The target was a WXG100 family type VII secretion target from Rhodococcus.

Target sequence: MEGNYTVDVDELQALTHRIDSYASLVRERVLAADAAVARLSMGWTGPAADSFQIVHQEWVSSAEMLVEFVADMAVSARSACTAYSAAFEGNSSMLLQGRS

Starting minibinder: KKKKKLKKKKKGEDEEEEEEEEEEAKKEIKKKFKKKFKENSDMAKDPAKPLKKPADKMVKIAKAAAKNGGGPVNKEDLTEILSLRALLA

Every structure and outcome here was computed rather than measured, with binding judged from predicted interfaces.

## Mutant 1: G71Q

G71Q replaced a loop glycine in the starting binder, which had no reliable placement on the target. The mutant was predicted to form a tighter complex and became the working design. Gln71 lay against target Leu40 and Trp44 and hydrogen-bonded to the Leu40 backbone. Adding a side chain probably gave the loop a foothold.

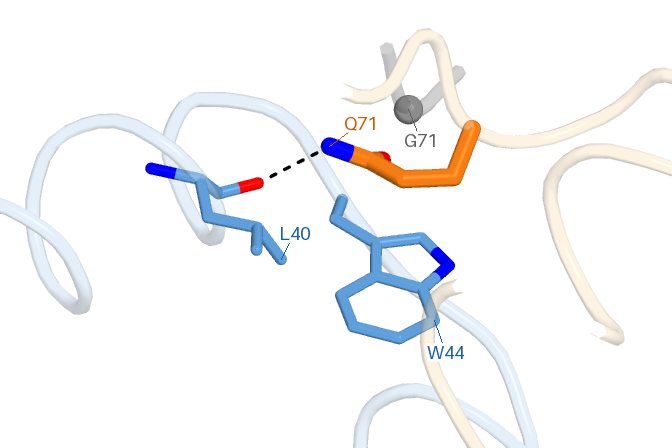
G71Q near target Leu40 and Trp44, with the old binder overlaid on the new pose (old residue gray, new side chain orange, target residues blue). In every panel, a dashed line is a polar contact in that particular model; the text counts only contacts that most of the models share.

## Mutant 2: D77L

D77L altered an aspartate in the binder's second helix that touched target Ala36 and formed a salt bridge with Arg39. It severely hurt predicted binding and was discarded. No dependable pose remained. Leucine is similar in size but uncharged, suggesting that the pairing with Arg39 mattered.

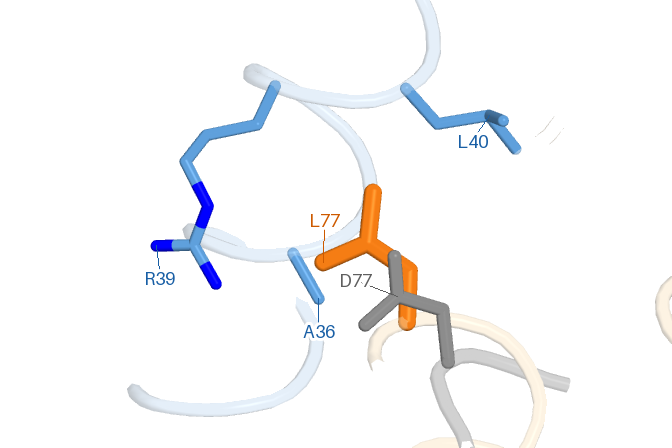
D77L beside target Ala36, Arg39 and Leu40.

## Mutant 3: M58F

Binder Met58, in the first helix, nestled among target Phe52, Val55, His56 and Trp59. Relative to the working design, M58F sharply lowered predicted affinity and was dropped. The binder's placement became uncertain. A rigid ring may suit this aromatic-lined site less well than methionine's flexible chain.

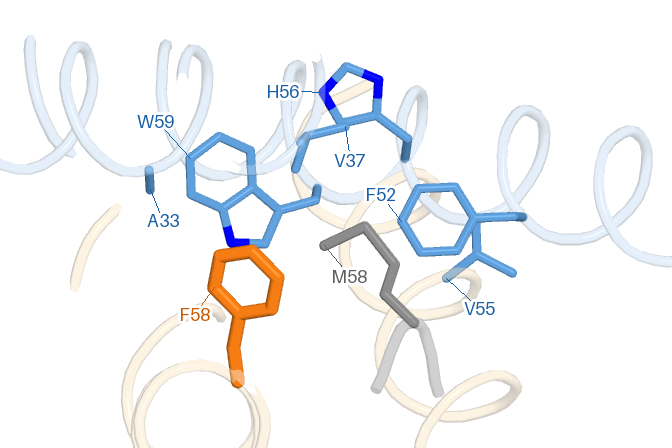
M58F overlaid on the earlier pose, with target Phe52, Val55, His56 and Trp59.

## Mutant 4: A25E and K57Q

Both mutations fell in the binder's first helix, where Ala25 had no consistent partner and Lys57 rested on target Val55. The mutant behaved as a weaker binder in the model and was set aside. Gln57 still met Val55, and Glu25 grazed target Ala87. The pose shifted, bringing binder Lys26 to target Phe88 and binder Lys36 to target Ser76. These contacts did not explain the decline.

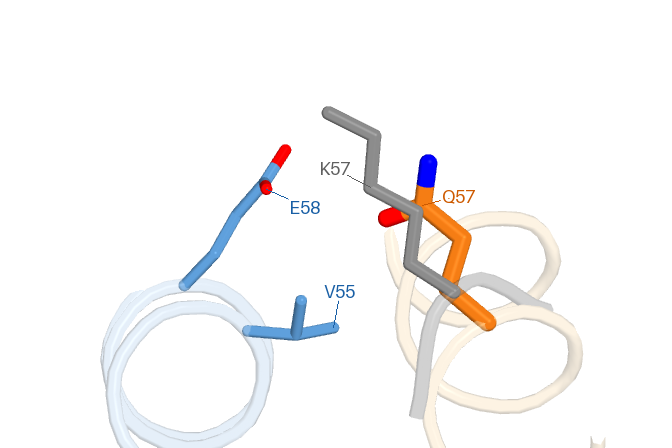
K57Q beside target Val55 and Glu58.

## Mutant 5: K1Q, K5I, F33H and L88V

Binder Lys1 and Lys5 had no lasting contacts, whereas Phe33 lay on target Ser76 and Ala77, and Leu88 on target Tyr22. With all four mutated, the working design was expected to remain the better binder, and it was kept. The mutant could not be placed reliably. A more polar ring at 33 or a shorter chain at 88 might have weakened nonpolar contact, but neither was tested alone.

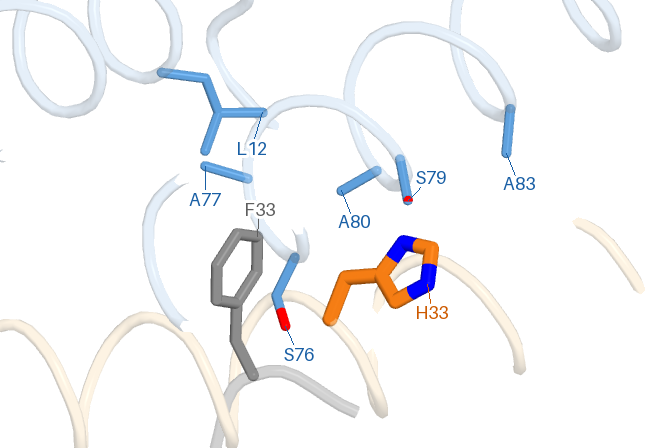
F33H beside target Ser76, Ala77 and Ala80.

## Mutant 6: K2T, E18F, M58V and L78V

Of these binder residues, Met58 occupied its aromatic-lined site, Lys2 brushed target Met1 and Glu2, Leu78 brushed target Leu40, and Glu18 had no regular partner. The modelled complex was much looser, and the mutant was rejected. It had no trustworthy pose. Short, branched valine may have underfilled the Met58 site, though the other mutations could have contributed.

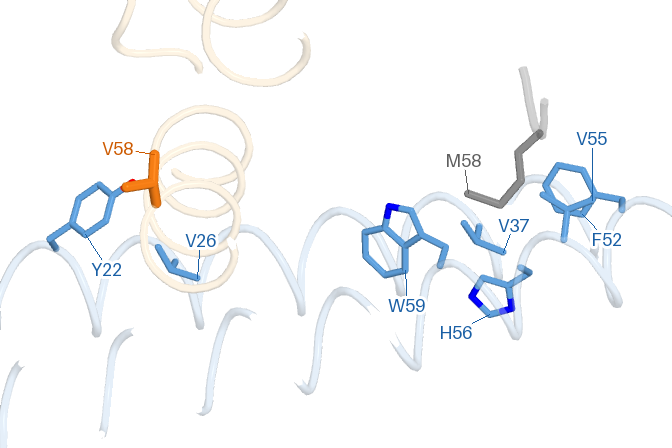
M58V overlaid on the earlier pose, with target Val37, Phe52, Val55, His56 and Trp59.

## Mutant 7: M58R

M58R put a positive charge where the binder's methionine met target Phe52, Val55, His56 and Trp59. It badly damaged predicted binding and was not retained. The model settled on no clear pose. Arginine is long and flexible too, but burying its charge in a largely nonpolar site was probably costly.

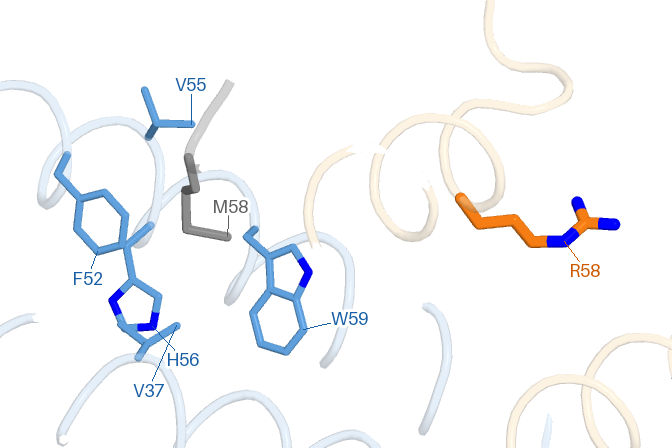
M58R overlaid on the earlier pose, with target Val37, Phe52, Val55, His56 and Trp59.

## Mutant 8: M43K and P54Q

In the binder's first helix, Met43 touched target Leu66 and Phe69, and Pro54 touched target Glu58 and Trp59. Mutating both raised predicted affinity above the baseline, giving a new working design.

Lys43 kept only Phe69, while Gln54 retained both partners, added Val55 and hydrogen-bonded to target Ser62. The pose shifted: binder Phe37 reached target Ile19, binder Pro47 reached target Met65, and binder Asn40 traded target Phe69 for Met73. Replacing proline may have regularized the helix as well as supplying a hydrogen bond, although the two mutations were not separated.

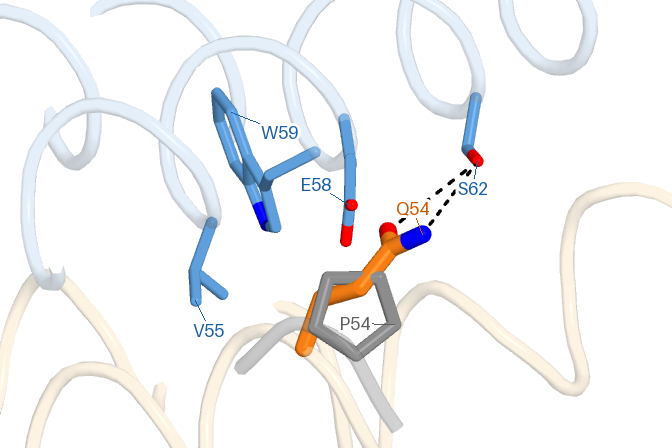
P54Q beside target Val55, Glu58, Trp59 and Ser62.

## Mutant 9: M58L and L88E

Binder Met58 still sat between target Phe52 and Trp59, and Leu88, near the binder's end, now touched target Leu66. The double mutant was modelled as a greatly compromised binder and was abandoned. Its position was unresolved. Either branching at 58 or a charge facing Leu66 could have been responsible.

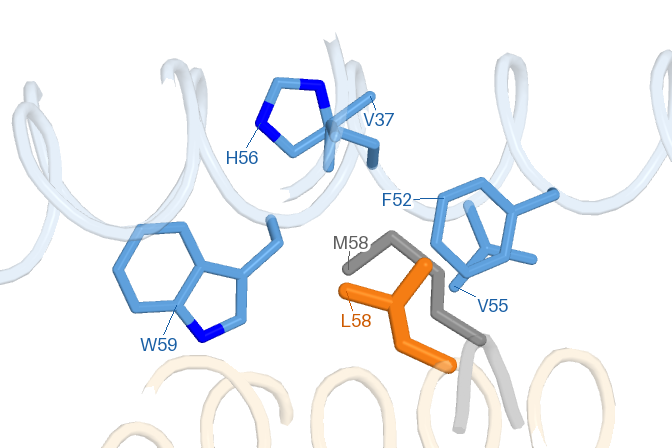
M58L among target Val37, Phe52, Val55, His56 and Trp59.

## Mutant 10: K30L, M58L, Q71E and L87F

Alongside Met58, this mutant changed binder Lys30, which skimmed target Tyr84, and Gln71, which met target Trp44 and the Leu40 backbone. Binder Leu87 touched target Tyr22, Leu25, Val26 and Arg29, with a backbone hydrogen bond to Tyr22. The working design was predicted to bind far better and stayed in place.

Leu58 missed target Trp59, and both Glu71 and Phe87 lost their hydrogen bonds. Binder Ala62 also left target Leu40. These losses may have outweighed the gains, which included Leu30 reaching target Tyr5, Thr6 and Leu12.

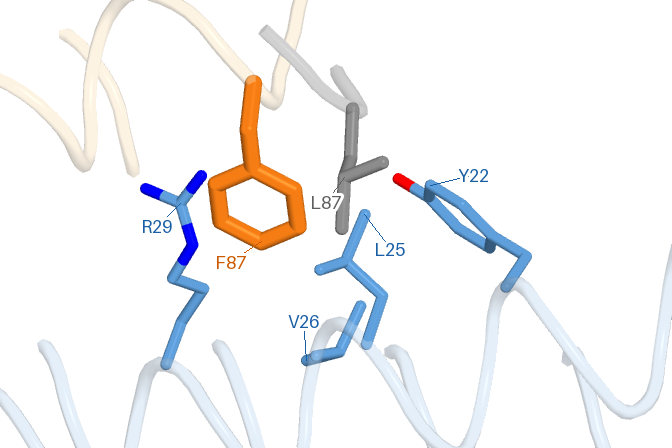
L87F beside target Tyr22, Leu25, Val26 and Arg29.

## Mutant 11: M58I and I61S

Binder Met58 and Ile61, a helical turn apart, shared target Phe52, with Ile61 also covering Ala48 and Ser51. The complex bearing both mutations was predicted to be far looser, so neither was kept. No credible pose emerged. A branched chain at 58 and a small polar one at 61 may together have left this patch poorly covered.

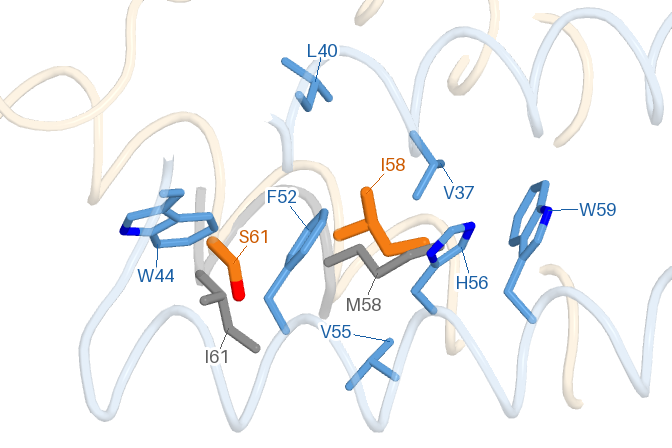
M58I and I61S near target Trp44, Phe52, Val55, His56 and Trp59.

## Mutant 12: K3L, P50Q, G69E and L87F

Binder Lys3 and Gly69 had no persistent contacts, Pro50 grazed target Ser62, and Leu87 lay against target Tyr22, Leu25, Val26 and Arg29. Together the mutations helped predicted binding, and all four entered the working design.

Phe87 kept Leu25, Arg29 and the backbone hydrogen bond to Tyr22. The rest made only glancing contacts with the target: Leu3 with Ser92 and Leu95, Gln50 with Ser62, and Glu69 with Trp44 and Ala48. Binder Gln71 lost its hydrogen bond. The contacts offered no clear explanation, though replacing proline and glycine may have steadied the first helix.

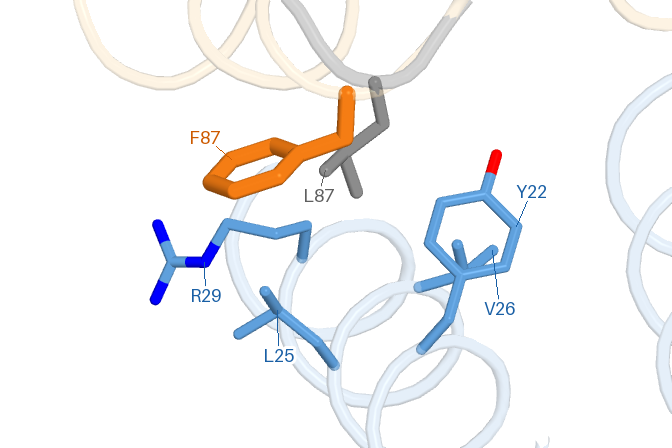
L87F with target Tyr22, Leu25, Val26 and Arg29.

## Mutant 13: S41A and M58F

Binder Ser41 just reached target Met73, and Met58 now touched target Val37 as well as its four earlier partners. Against the working design, the mutations lowered predicted affinity and were discarded.

Ala41 sat more firmly on Met73, but Phe58 missed Val37. Binder Glu80 lost its salt bridge to target Arg29, and binder Phe87 gained target Val26 but lost its hydrogen bond. The ring could be accommodated here, perhaps at the expense of the second helix's contacts.

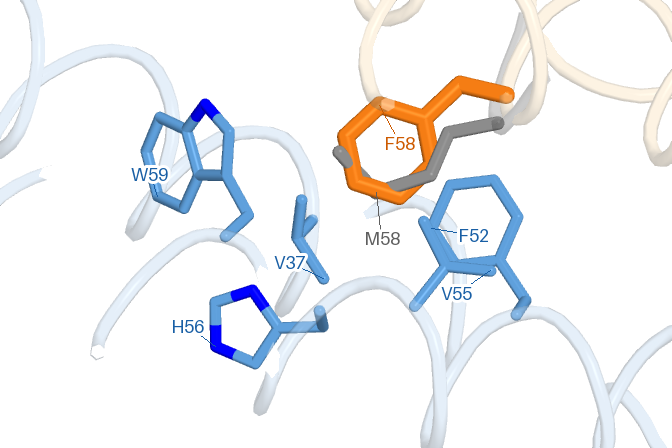
M58F among target Val37, Phe52, Val55, His56 and Trp59.

## Mutant 14: K26E

K26E reversed the charge of a first-helix binder residue that lay on target Tyr5 and Tyr84 and formed a salt bridge with Asp8. The mutant was about equivalent in predicted binding, and the working design stood. Glu26 lost Tyr5 and Asp8 but stayed on Tyr84 and hydrogen-bonded to it. The salt bridge appeared dispensable.

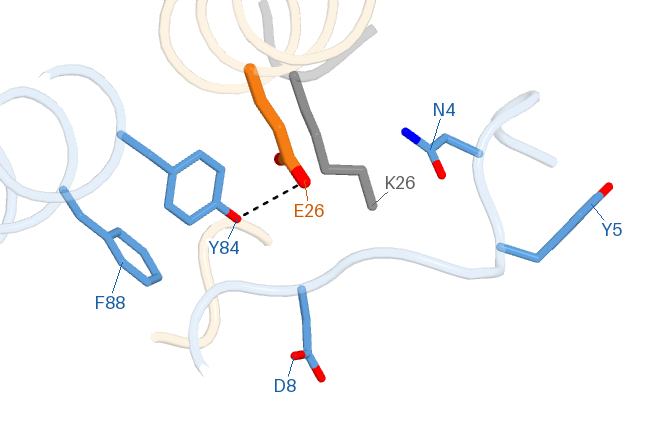
K26E near target Tyr5, Asp8 and Tyr84.

## Mutant 15: K26E and N40L

Here the mutation of binder Lys26, partner of target Tyr5, Asp8 and Tyr84, was paired with one at Asn40, which touched target Asp72 and Met73. The mutant was expected to roughly match the working design and was not adopted. Leu40 of the binder kept the same neighbours, and Glu26 touched both tyrosines without a hydrogen bond. Both positions seemed tolerant of changed chemistry.

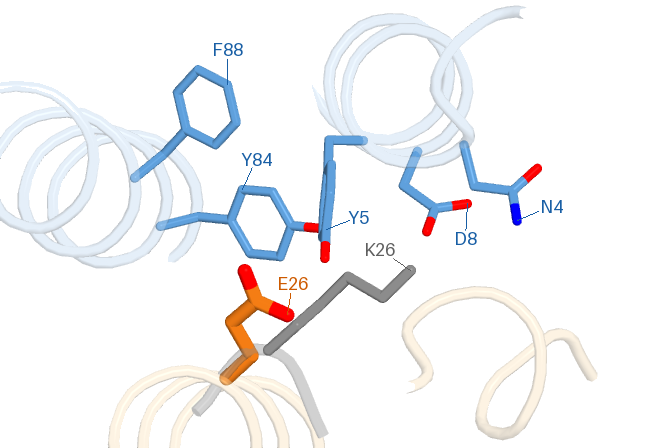
K26E with target Tyr5, Asp8, Tyr84 and Phe88.

## Mutant 16: L84F

L84F enlarged a second-helix binder residue that rested on target Arg29 and Val30. The predicted complex was looser, so leucine stayed. Phe84 kept both contacts and added target Trp59. Binder Ser83 gained a hydrogen bond to Arg29, while binder Asn40 left target Asp72. The added contacts did not account for the result; the ring may have been too bulky to sit comfortably.

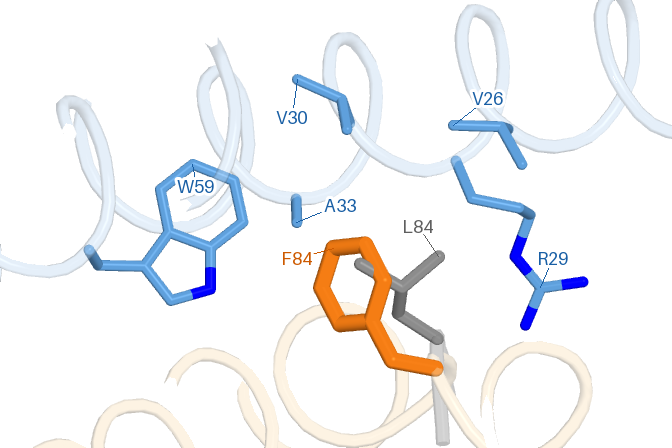
L84F beside target Arg29, Val30 and Trp59.

## Mutant 17: K2Y, K26N, A44Q and I61V

Binder Lys2 had no stable partner, Lys26 met target Tyr5, Asp8 and Tyr84, Ala44 brushed target Leu66 and Phe69, and Ile61 covered target Ala48, Ser51 and Phe52. The mutations greatly harmed predicted binding and were rejected.

Tyr2 remained unengaged, Asn26 kept only Tyr84, Gln44 pressed against Leu66 and Phe69, and Val61 lost Ser51. Binder Ile29 also left target Ala83. Since position 26 had tolerated losing its salt bridge, crowding at 44 or reduced coverage at 61 seemed likelier causes, though neither was isolated.

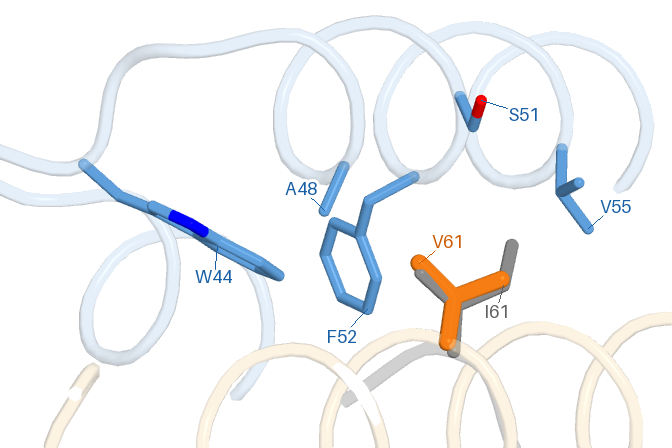
I61V beside target Ala48, Ser51 and Phe52.

## What the target wants

The best design was mutant 12, carrying K3L, M43K, P50Q, P54Q, G69E, G71Q and L87F. It had a confidently modelled interface and was predicted to bind far better than the starting binder.

Final sequence: KKLKKLKKKKKGEDEEEEEEEEEEAKKEIKKKFKKKFKENSDKAKDPAKQLKKQADKMVKIAKAAAKNEGQPVNKEDLTEILSLRAFLA

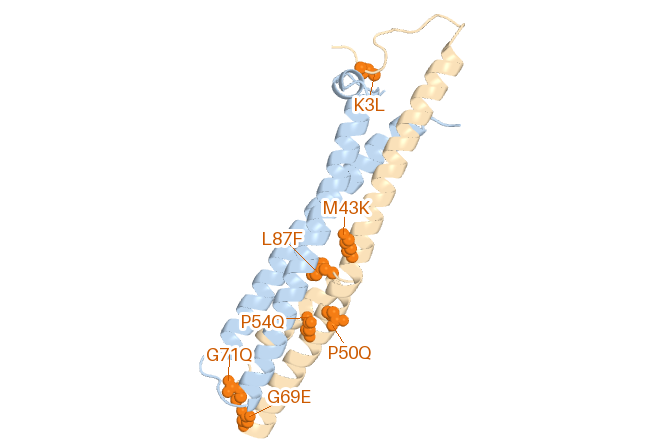
The final complex, with the target pale blue, the binder pale orange and side chains that differ from the start as orange spheres.

The predictions favored a largely nonpolar face along the binder's first helix: Phe33 against target Leu15, Ser76, Ala77 and Ala80, Phe37 against Ile19 and Met73, Leu51 against Trp59 and Leu66, and Ile61 against Ala48, Ser51 and Phe52. Flexible, unbranched Met58 appeared central, since every mutant replacing it fared worse, though only phenylalanine and arginine were tried alone.

Polar binder residues complemented this face. Gln54 hydrogen-bonded to target Ser62 and the Trp59 backbone, and Gln71 lay on target Trp44. On the second helix, the models favored acidic Asp77 and Glu80 opposite target Arg39 and Arg29, with Leu84 on Val30 and Phe87 on Leu25. Binder positions 26 and 40 allowed some freedom.

The predictions argued against removing the charge at binder position 77, placing a charge or ring at 58, or enlarging 84 to phenylalanine. Less directly, they also disfavored shrinking 61.